Target, a SnoaL-like domain-containing protein: MERFWAAAEAREWDAFAATLADDVVYDLPQTRERIRGKERYLRFNQEYPGDWHVRVERIVADAEGRQAAARTGFTVTGEGPKGTGKGPEETGKGPQELDAIHFFTFDAQGLITGVTDFWPESYEPPAGREHLVERY

Starting design, a helical minibinder of 66 residues: SRQEIIDQMFDIAEEAARRGKPDSAAIDLFLDQLERHGPELRGVSEEQLFALFFLRYQRIMRERNQ

Backbone model:
Amino acid sequence: MERFWAAAEAREWDAFAATLADDVVYDLPQTRERIRGKERYLRFNQEYPGDWHVRVERIVADAEGRQAAARTGFTVTGEGPKGTGKGPEETGKGPQELDAIHFFTFDAQGLITGVTDFWPESYEPPAGREHLVERY
Amino acid sequence: SRQEIIDQMFDIAEEAARRGKPDSAAIDLFLDQLERHGPELRGVSEEQLFALFFLRYQRIMRERNQ
Repeated sequence: MERFWAAAEAREWDAFAATLADDVVYDLPQTRERIRGKERYLRFNQEYPGDWHVRVERIVADAEGRQAAARTGFTVTGEGPKGTGKGPEETGKGPQELDAIHFFTFDAQGLITGVTDFWPESYEPPAGREHLVERY
Repeated sequence: SRQEIIDQMFDIAEEAARRGKPDSAAIDLFLDQLERHGPELRGVSEEQLFALFFLRYQRIMRERNQ
């Protein structure tokens, strides 16, 4: 999981993709959005607006259960697409600090098969990702 | 039992809200419980459990601020 976060922060997309199972599913329950498959999930991350930076603050891992939870902090600068709240793309001019918690599942080889994100109260999805997500 | 741990986690969420703890502290309290009781909670969806935990926390926080 550390490789996942380090690759994302560094924008090392080959290394990022190497942490994922081909059939990975990404879930955002707050907006009821789901992304199926490594290629779509990779593009989702590559196309995410704003100059964001992530810090991993805590990991609680359960190797026998093949799951882990991570608490992160995000710093977002720059003007993103028009938005409606405290989401990474909303703020425009100054740095925004966001807390998040993420839940991961893994296959027997240690590849990530599932990612579920929560952004407490402040999250509103950016426009322009309708081609990647399913609503549920 | 697993159910007793889950009930305790919901009590923890509500108490954190009653004390006015910030979201980050409530998240850490949840993670403390996952760490302490991991074996007993195996088989329960951690993300679903968190969703219920945080919903209880948020409900009381909104009531506090009314």

The site lay mostly on the target's strands. Its middle was a nonpolar patch formed by V60, I101, F103 and F118, next to a loop carrying W119, P120 and E121. Around the patch were polar target residues, including R58, R71, D62, E64, Q67 and D99. The binder faced this surface with its second and third helices and the loop between them.

All structures and binding outcomes described here were computed, and none was measured in an experiment. Each step made one or more replacements in the binder and was judged against the current lead, meaning the best design up to that point.

## Step 1: D32W

The predicted binding call for D32W was a large loss. In the starting design, D32 on helix 2 formed a salt bridge with target R58. The tryptophan variant could not be placed reliably on the target. Trading a negative charge for a bulky neutral ring probably cost a useful pairing with the arginine, and D32 was kept.

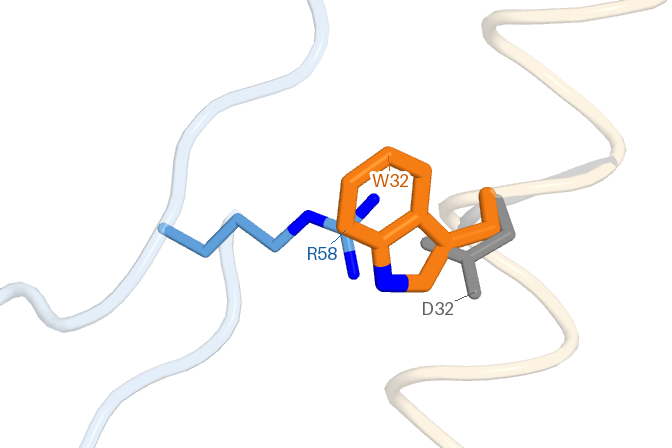
D32W laid onto the earlier design's pose near target R58, with the old side chain in gray, the new one in orange and the target in blue. Here and below, any dashes link polar atoms that lie close in one sampled model; the description keeps to bonds found in a majority of the models.

## Step 2: Q58I

The modelled effect of Q58I on binding, judged against the current lead, was a large reduction. Binder Q58, on helix 3, had no consistent contact with the target, yet the variant had no well-defined binding position. The contacts did not explain this result, and the replacement was dropped.

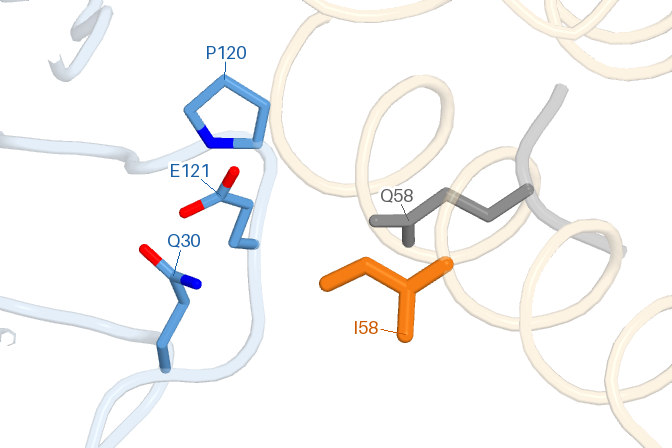
Binder replacement Q58I, shown with target Q30, P120 and E121.

## Step 3: F50V

Against the target, the F50V variant was predicted to perform far worse than the current lead. F50 on helix 3 rested against target I101, F103 and F118, in the middle of the nonpolar patch. With valine, no dependable complex emerged. Valine is also nonpolar but much shorter, so it probably could not span those three side chains. F50 stayed.

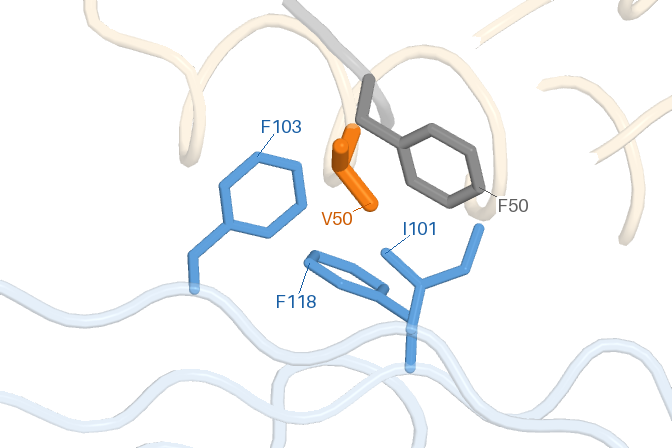
F50V beside target I101, F103 and F118.

## Step 4: F30Q+R62L

The computed binding call for F30Q+R62L was a large loss. Binder F30 on helix 2 had leaned on target F103, while binder R62 on helix 3 had no lasting partner. The variant's placement was too uncertain to assign new contacts. Putting a polar amide where two aromatic rings had met was a plausible cause, but neither replacement was tested alone. Both were discarded.

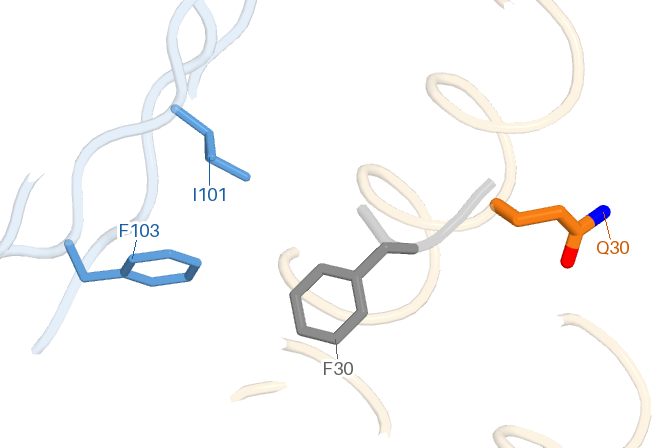
F30Q laid onto the earlier design's pose, with target I101 and F103.

## Step 5: S24Y+E47F

The predicted effect of S24Y+E47F on binding was a large reduction. S24 on helix 2 had only grazed target R71 and D99, and E47 on helix 3 had lain against target F103 and T116. With both aromatic rings added, the binder had no reliable position. Crowding was possible at either site, but the two effects could not be separated. The starting design remained the current lead.

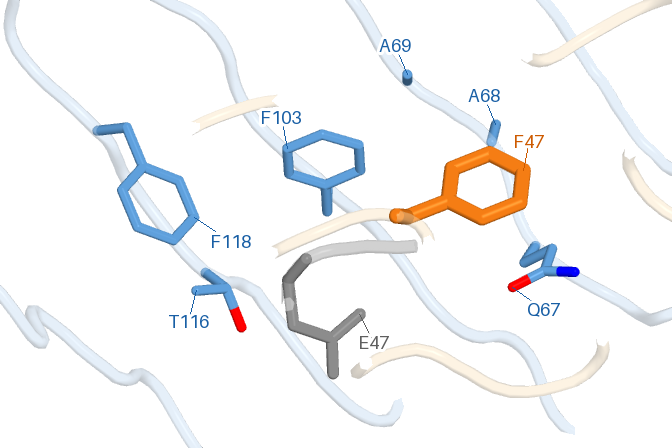
E47F with target Q67, A68, A69, F103, T116 and F118.

## Step 6: E46F

The E46F variant was predicted to bind better than the current lead. E46, at the start of helix 3, had touched target Q67 and F103 and hydrogen bonded to Q67, but it also held a negative charge close to target D62. F46 nestled against target V60, D62, Q67, A68 and F103, with a backbone hydrogen bond to Q67. The gain probably came from removing charge repulsion while covering more surface with a nonpolar ring.

Elsewhere, binder S24 gained a backbone hydrogen bond to target R71, binder R42 lost its salt bridge with target D62, and binder A51 eased away from target F118. E46F was carried forward.

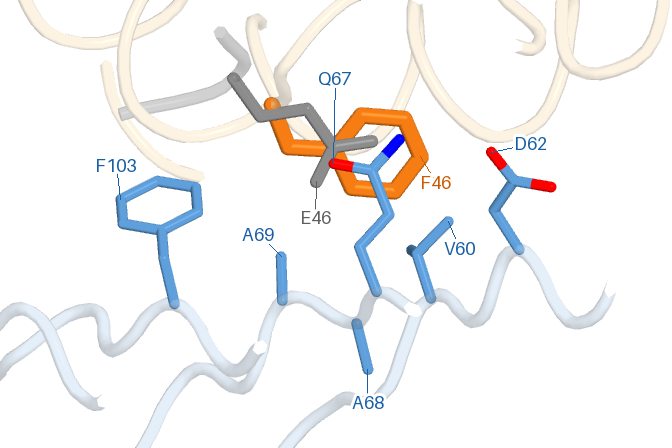
E46F among target V60, D62, Q67, A68, A69 and F103.

## Step 7: F30I

The modelled binding call for F30I was a large loss. The ring of binder F30 had met target F103, whereas isoleucine made no persistent contact with the target. Nonpolar character alone appeared insufficient here, perhaps because the shorter, branched side chain lacked the ring's reach. F30 was retained.

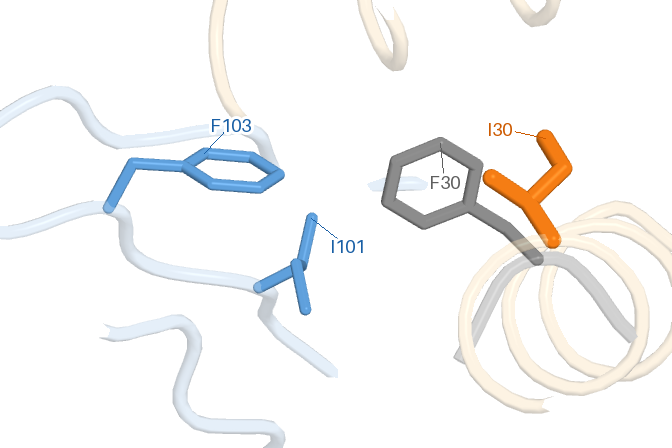
F30I near target I101 and F103.

## Step 8: D32Y+F50V

Judged against the current lead, the computed effect of D32Y+F50V on binding was a large reduction. The pair removed both the acid that bridged to target R58 and the ring that covered target I101, F103 and F118, and no trustworthy arrangement was found. F50V alone had been very costly in step 3, so it may have accounted for the loss, leaving the share of D32Y unknown. Neither was kept.

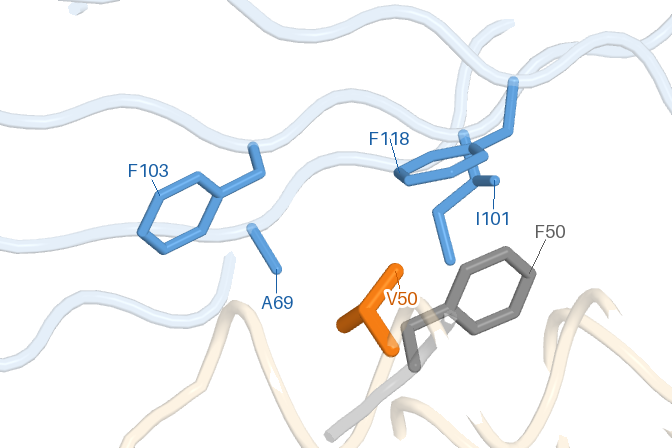
F50V with target A69, I101, F103 and F118.

## Step 9: D28S

In the predictions, the D28S variant performed on par with the current lead. D28 on helix 2 had formed salt bridges with target R58 and R71, lain against R71 and made a backbone hydrogen bond to R58. Serine offered just a hydrogen bond to R71. This suggested that a small polar group could suffice here, perhaps because binder D32 and E35 still paired with target R58. The current lead kept D28.

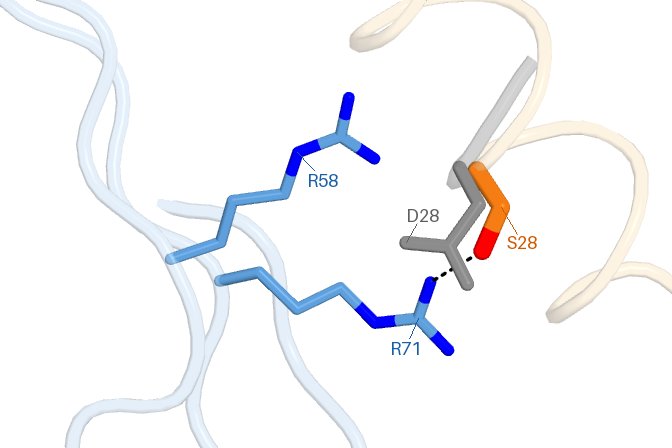
D28S with target R58 and R71.

## Step 10: A51R

The predicted binding call for A51R was no appreciable change. A51 on helix 3 had only brushed target F118. Arginine reached further, lying along target P29 and F118 and forming a salt bridge with target D27. The cost of ordering a long charged side chain and stripping water from it may have cancelled the added contacts. A51R was not adopted.

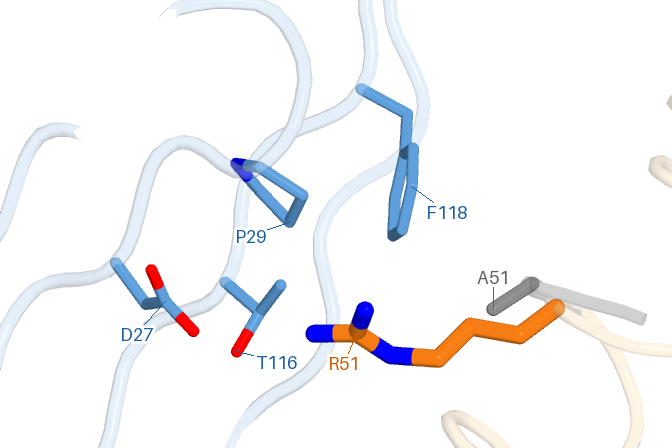
A51R with target D27, P29, T116 and F118.

## Step 11: D32E+F50L

The modelled effect of D32E+F50L on binding was a reduction. L50 still contacted target I101, F103 and F118, but E32 only skimmed target R58, where aspartate had formed a salt bridge. Binder D28 also lost its salt bridge and backbone hydrogen bond to target R58, along with its close fit against target R71.

New contacts from binder S24, I27 and F30 to target E121, F118 and I101, respectively, did not make up the difference. The weakened network around target R58 was a likely cause, although the smaller side chain at binder position 50 could have contributed. The pair was set aside.

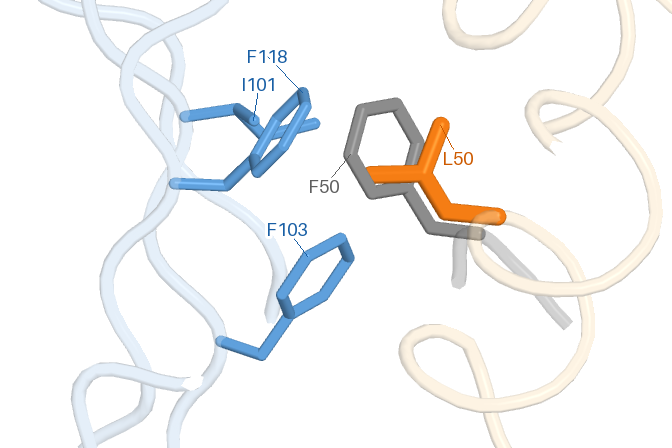
F50L beside target I101, F103 and F118.

## Step 12: E47Q

The E47Q variant was computed to bind about as well as the current lead. Glutamine rested on target F103 and T116 just as glutamate had, although binder S24 lost its backbone hydrogen bond to target R71. Position 47 seemed to contribute through the body of its side chain more than through its charge. E47 stayed in place.

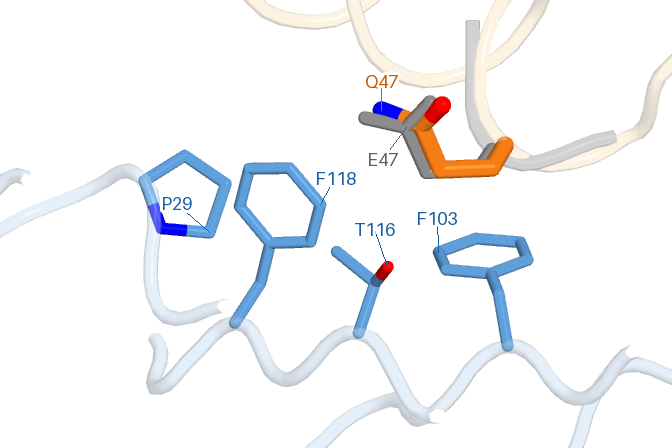
E47Q with target P29, F103, T116 and F118.

## Step 13: S45D

The computed binding call for S45D was essentially no change. In the loop before helix 3, both serine and aspartate made only glancing contact with target Q67, which fitted a peripheral role. The backbone hydrogen bond from binder S24 to target R71 again disappeared without evident cost. S45D was not carried forward.

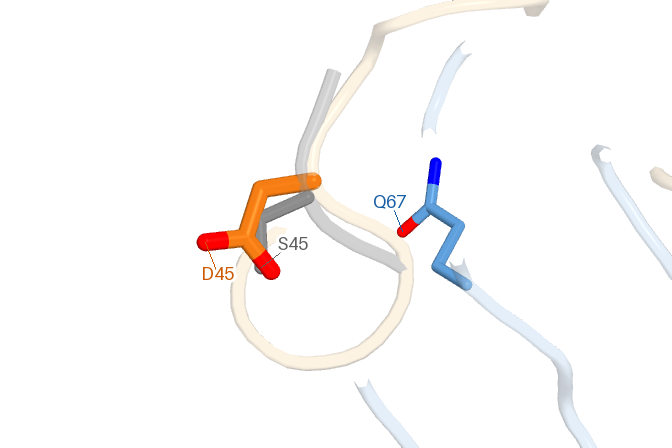
S45D next to target Q67.

## Step 14: S24E+E47W

The predicted effect of S24E+E47W on binding was neutral. W47 kept the contacts with target F103 and T116 and added target P29, while binder F54 gained contact with target F118. E24 gave up serine's backbone hydrogen bond to target R71 and brought a negative charge near target D99 and E121. Better packing and new repulsion may have offset each other, or both may have mattered little. Neither replacement was kept, but the result showed that a large ring could fit at binder position 47.

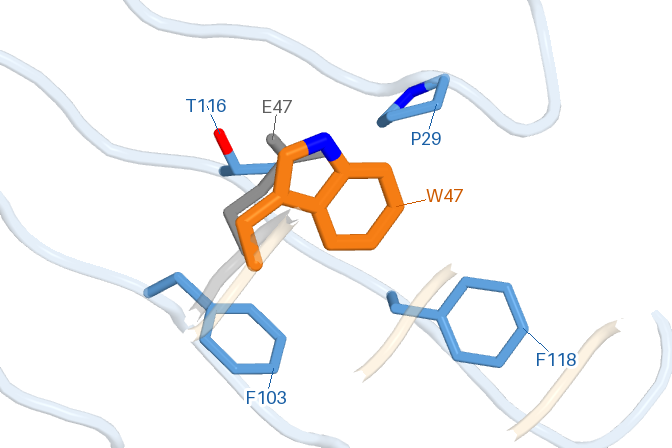
E47W with target P29, F103, T116 and F118.

## Step 15: D23Y

Against the target, the D23Y variant was predicted to perform better than the current lead. D23 on helix 2 had been in only marginal contact with target E121. Tyrosine lay against target W119 and P120 and hydrogen bonded to the backbone of target F118. Its ring probably suited the nonpolar faces of tryptophan and proline, while its hydroxyl offered a partner for exposed backbone.

Nearby, binder S24, I27 and F30 gained contacts with target D99, A100 and I101, respectively, and S24 lost its backbone hydrogen bond to target R71. D23Y joined E46F in the current lead.

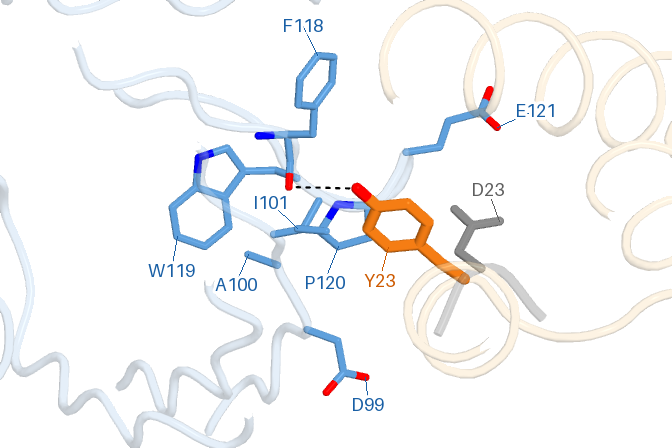
D23Y with target D99, A100, I101, F118, W119, P120 and E121.

## Step 16: L55Q

The modelled binding call for L55Q was no real change. Neither leucine nor glutamine at this helix 3 position engaged the target consistently, which probably explained why the switch to a polar side chain mattered so little. L55 was retained.

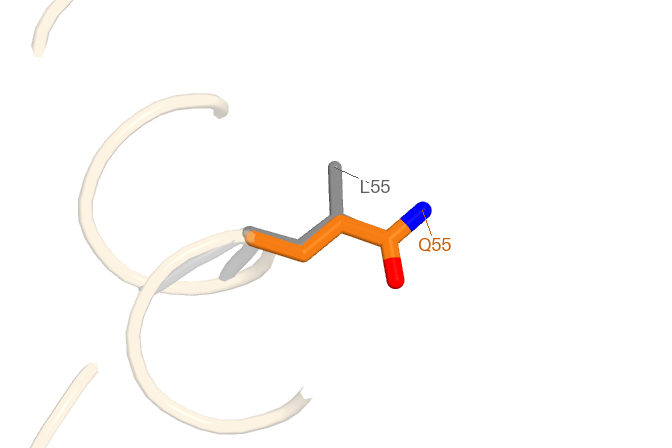
L55Q, with no target residue close enough to be drawn.

## Step 17: F53Y+F54L

The computed effect of F53Y+F54L on binding, judged against the current lead, was an improvement. On helix 3, position 53 had no regular target contact as either residue. F54 had touched target Q30 and F118, while L54 touched only F118, and binder F30 lost its contact with target I101.

These contacts did not explain the gain. A better fit of helix 3 was conceivable, but neither replacement could be credited separately. Both were carried forward.

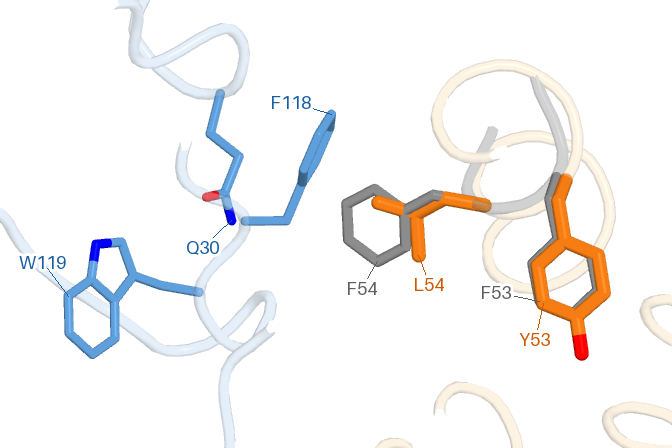
F53Y+F54L with target Q30, F118 and W119.

## Step 18: F30L

The F30L variant was predicted to bind less well than the current lead. Binder F30 had rested against target F103, while leucine lost that contact and only grazed target I101. As with isoleucine in step 7, an aliphatic side chain seemed unable to stand in for the flat ring. F30 was kept.

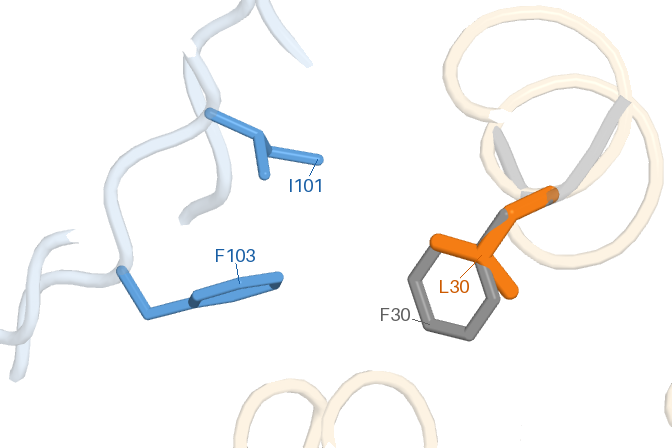
F30L near target I101 and F103.

## The resulting design

The best design overall: SRQEIIDQMFDIAEEAARRGKPYSAAIDLFLDQLERHGPELRGVSFEQLFALYLLRYQRIMRERNQ

It carried D23Y+E46F+F53Y+F54L and was predicted to bind far better than the starting design, with a confidently modelled interface.

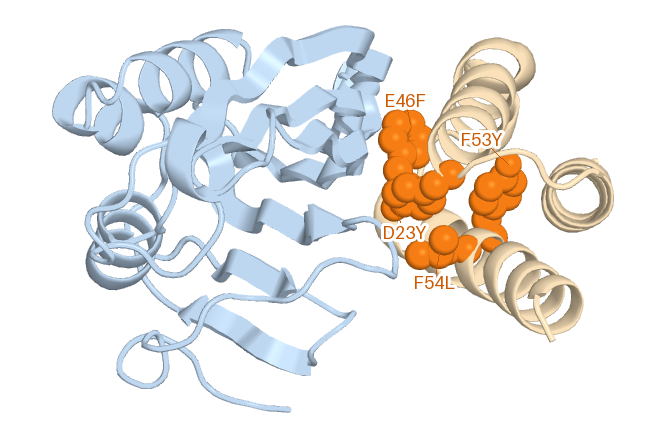
The whole final complex, with the target in pale blue, the binder in pale orange and the side chains that differ from the start as orange spheres.

## What the target wanted from a binder

The predictions favored aromatic rings on and around the nonpolar patch: binder F50 over target I101, F103 and F118, binder F30 against target F103, and binder F46 beside target D62, Q67 and F103. They also favored tyrosine at binder position 23, against target W119 and P120. Binder I27, L31 and L34 added nonpolar contacts but were never varied, and Y53 and L54 were supported only as a pair.

At the rim, binder D28, D32 and E35 paired with target R58. Aspartate looked the safest choice at position 32, since every variant that changed it fared worse, though only tryptophan was tried alone. Binder positions 28, 45, 47, 51 and 55 each tolerated a replacement without a predicted gain, even where contacts were added.

The predictions argued against non-aromatic side chains at binder position 30, smaller ones at position 50, and an acid at position 46 next to target D62. They also argued against assuming that a residue without target contacts was free to change, as binder Q58I showed.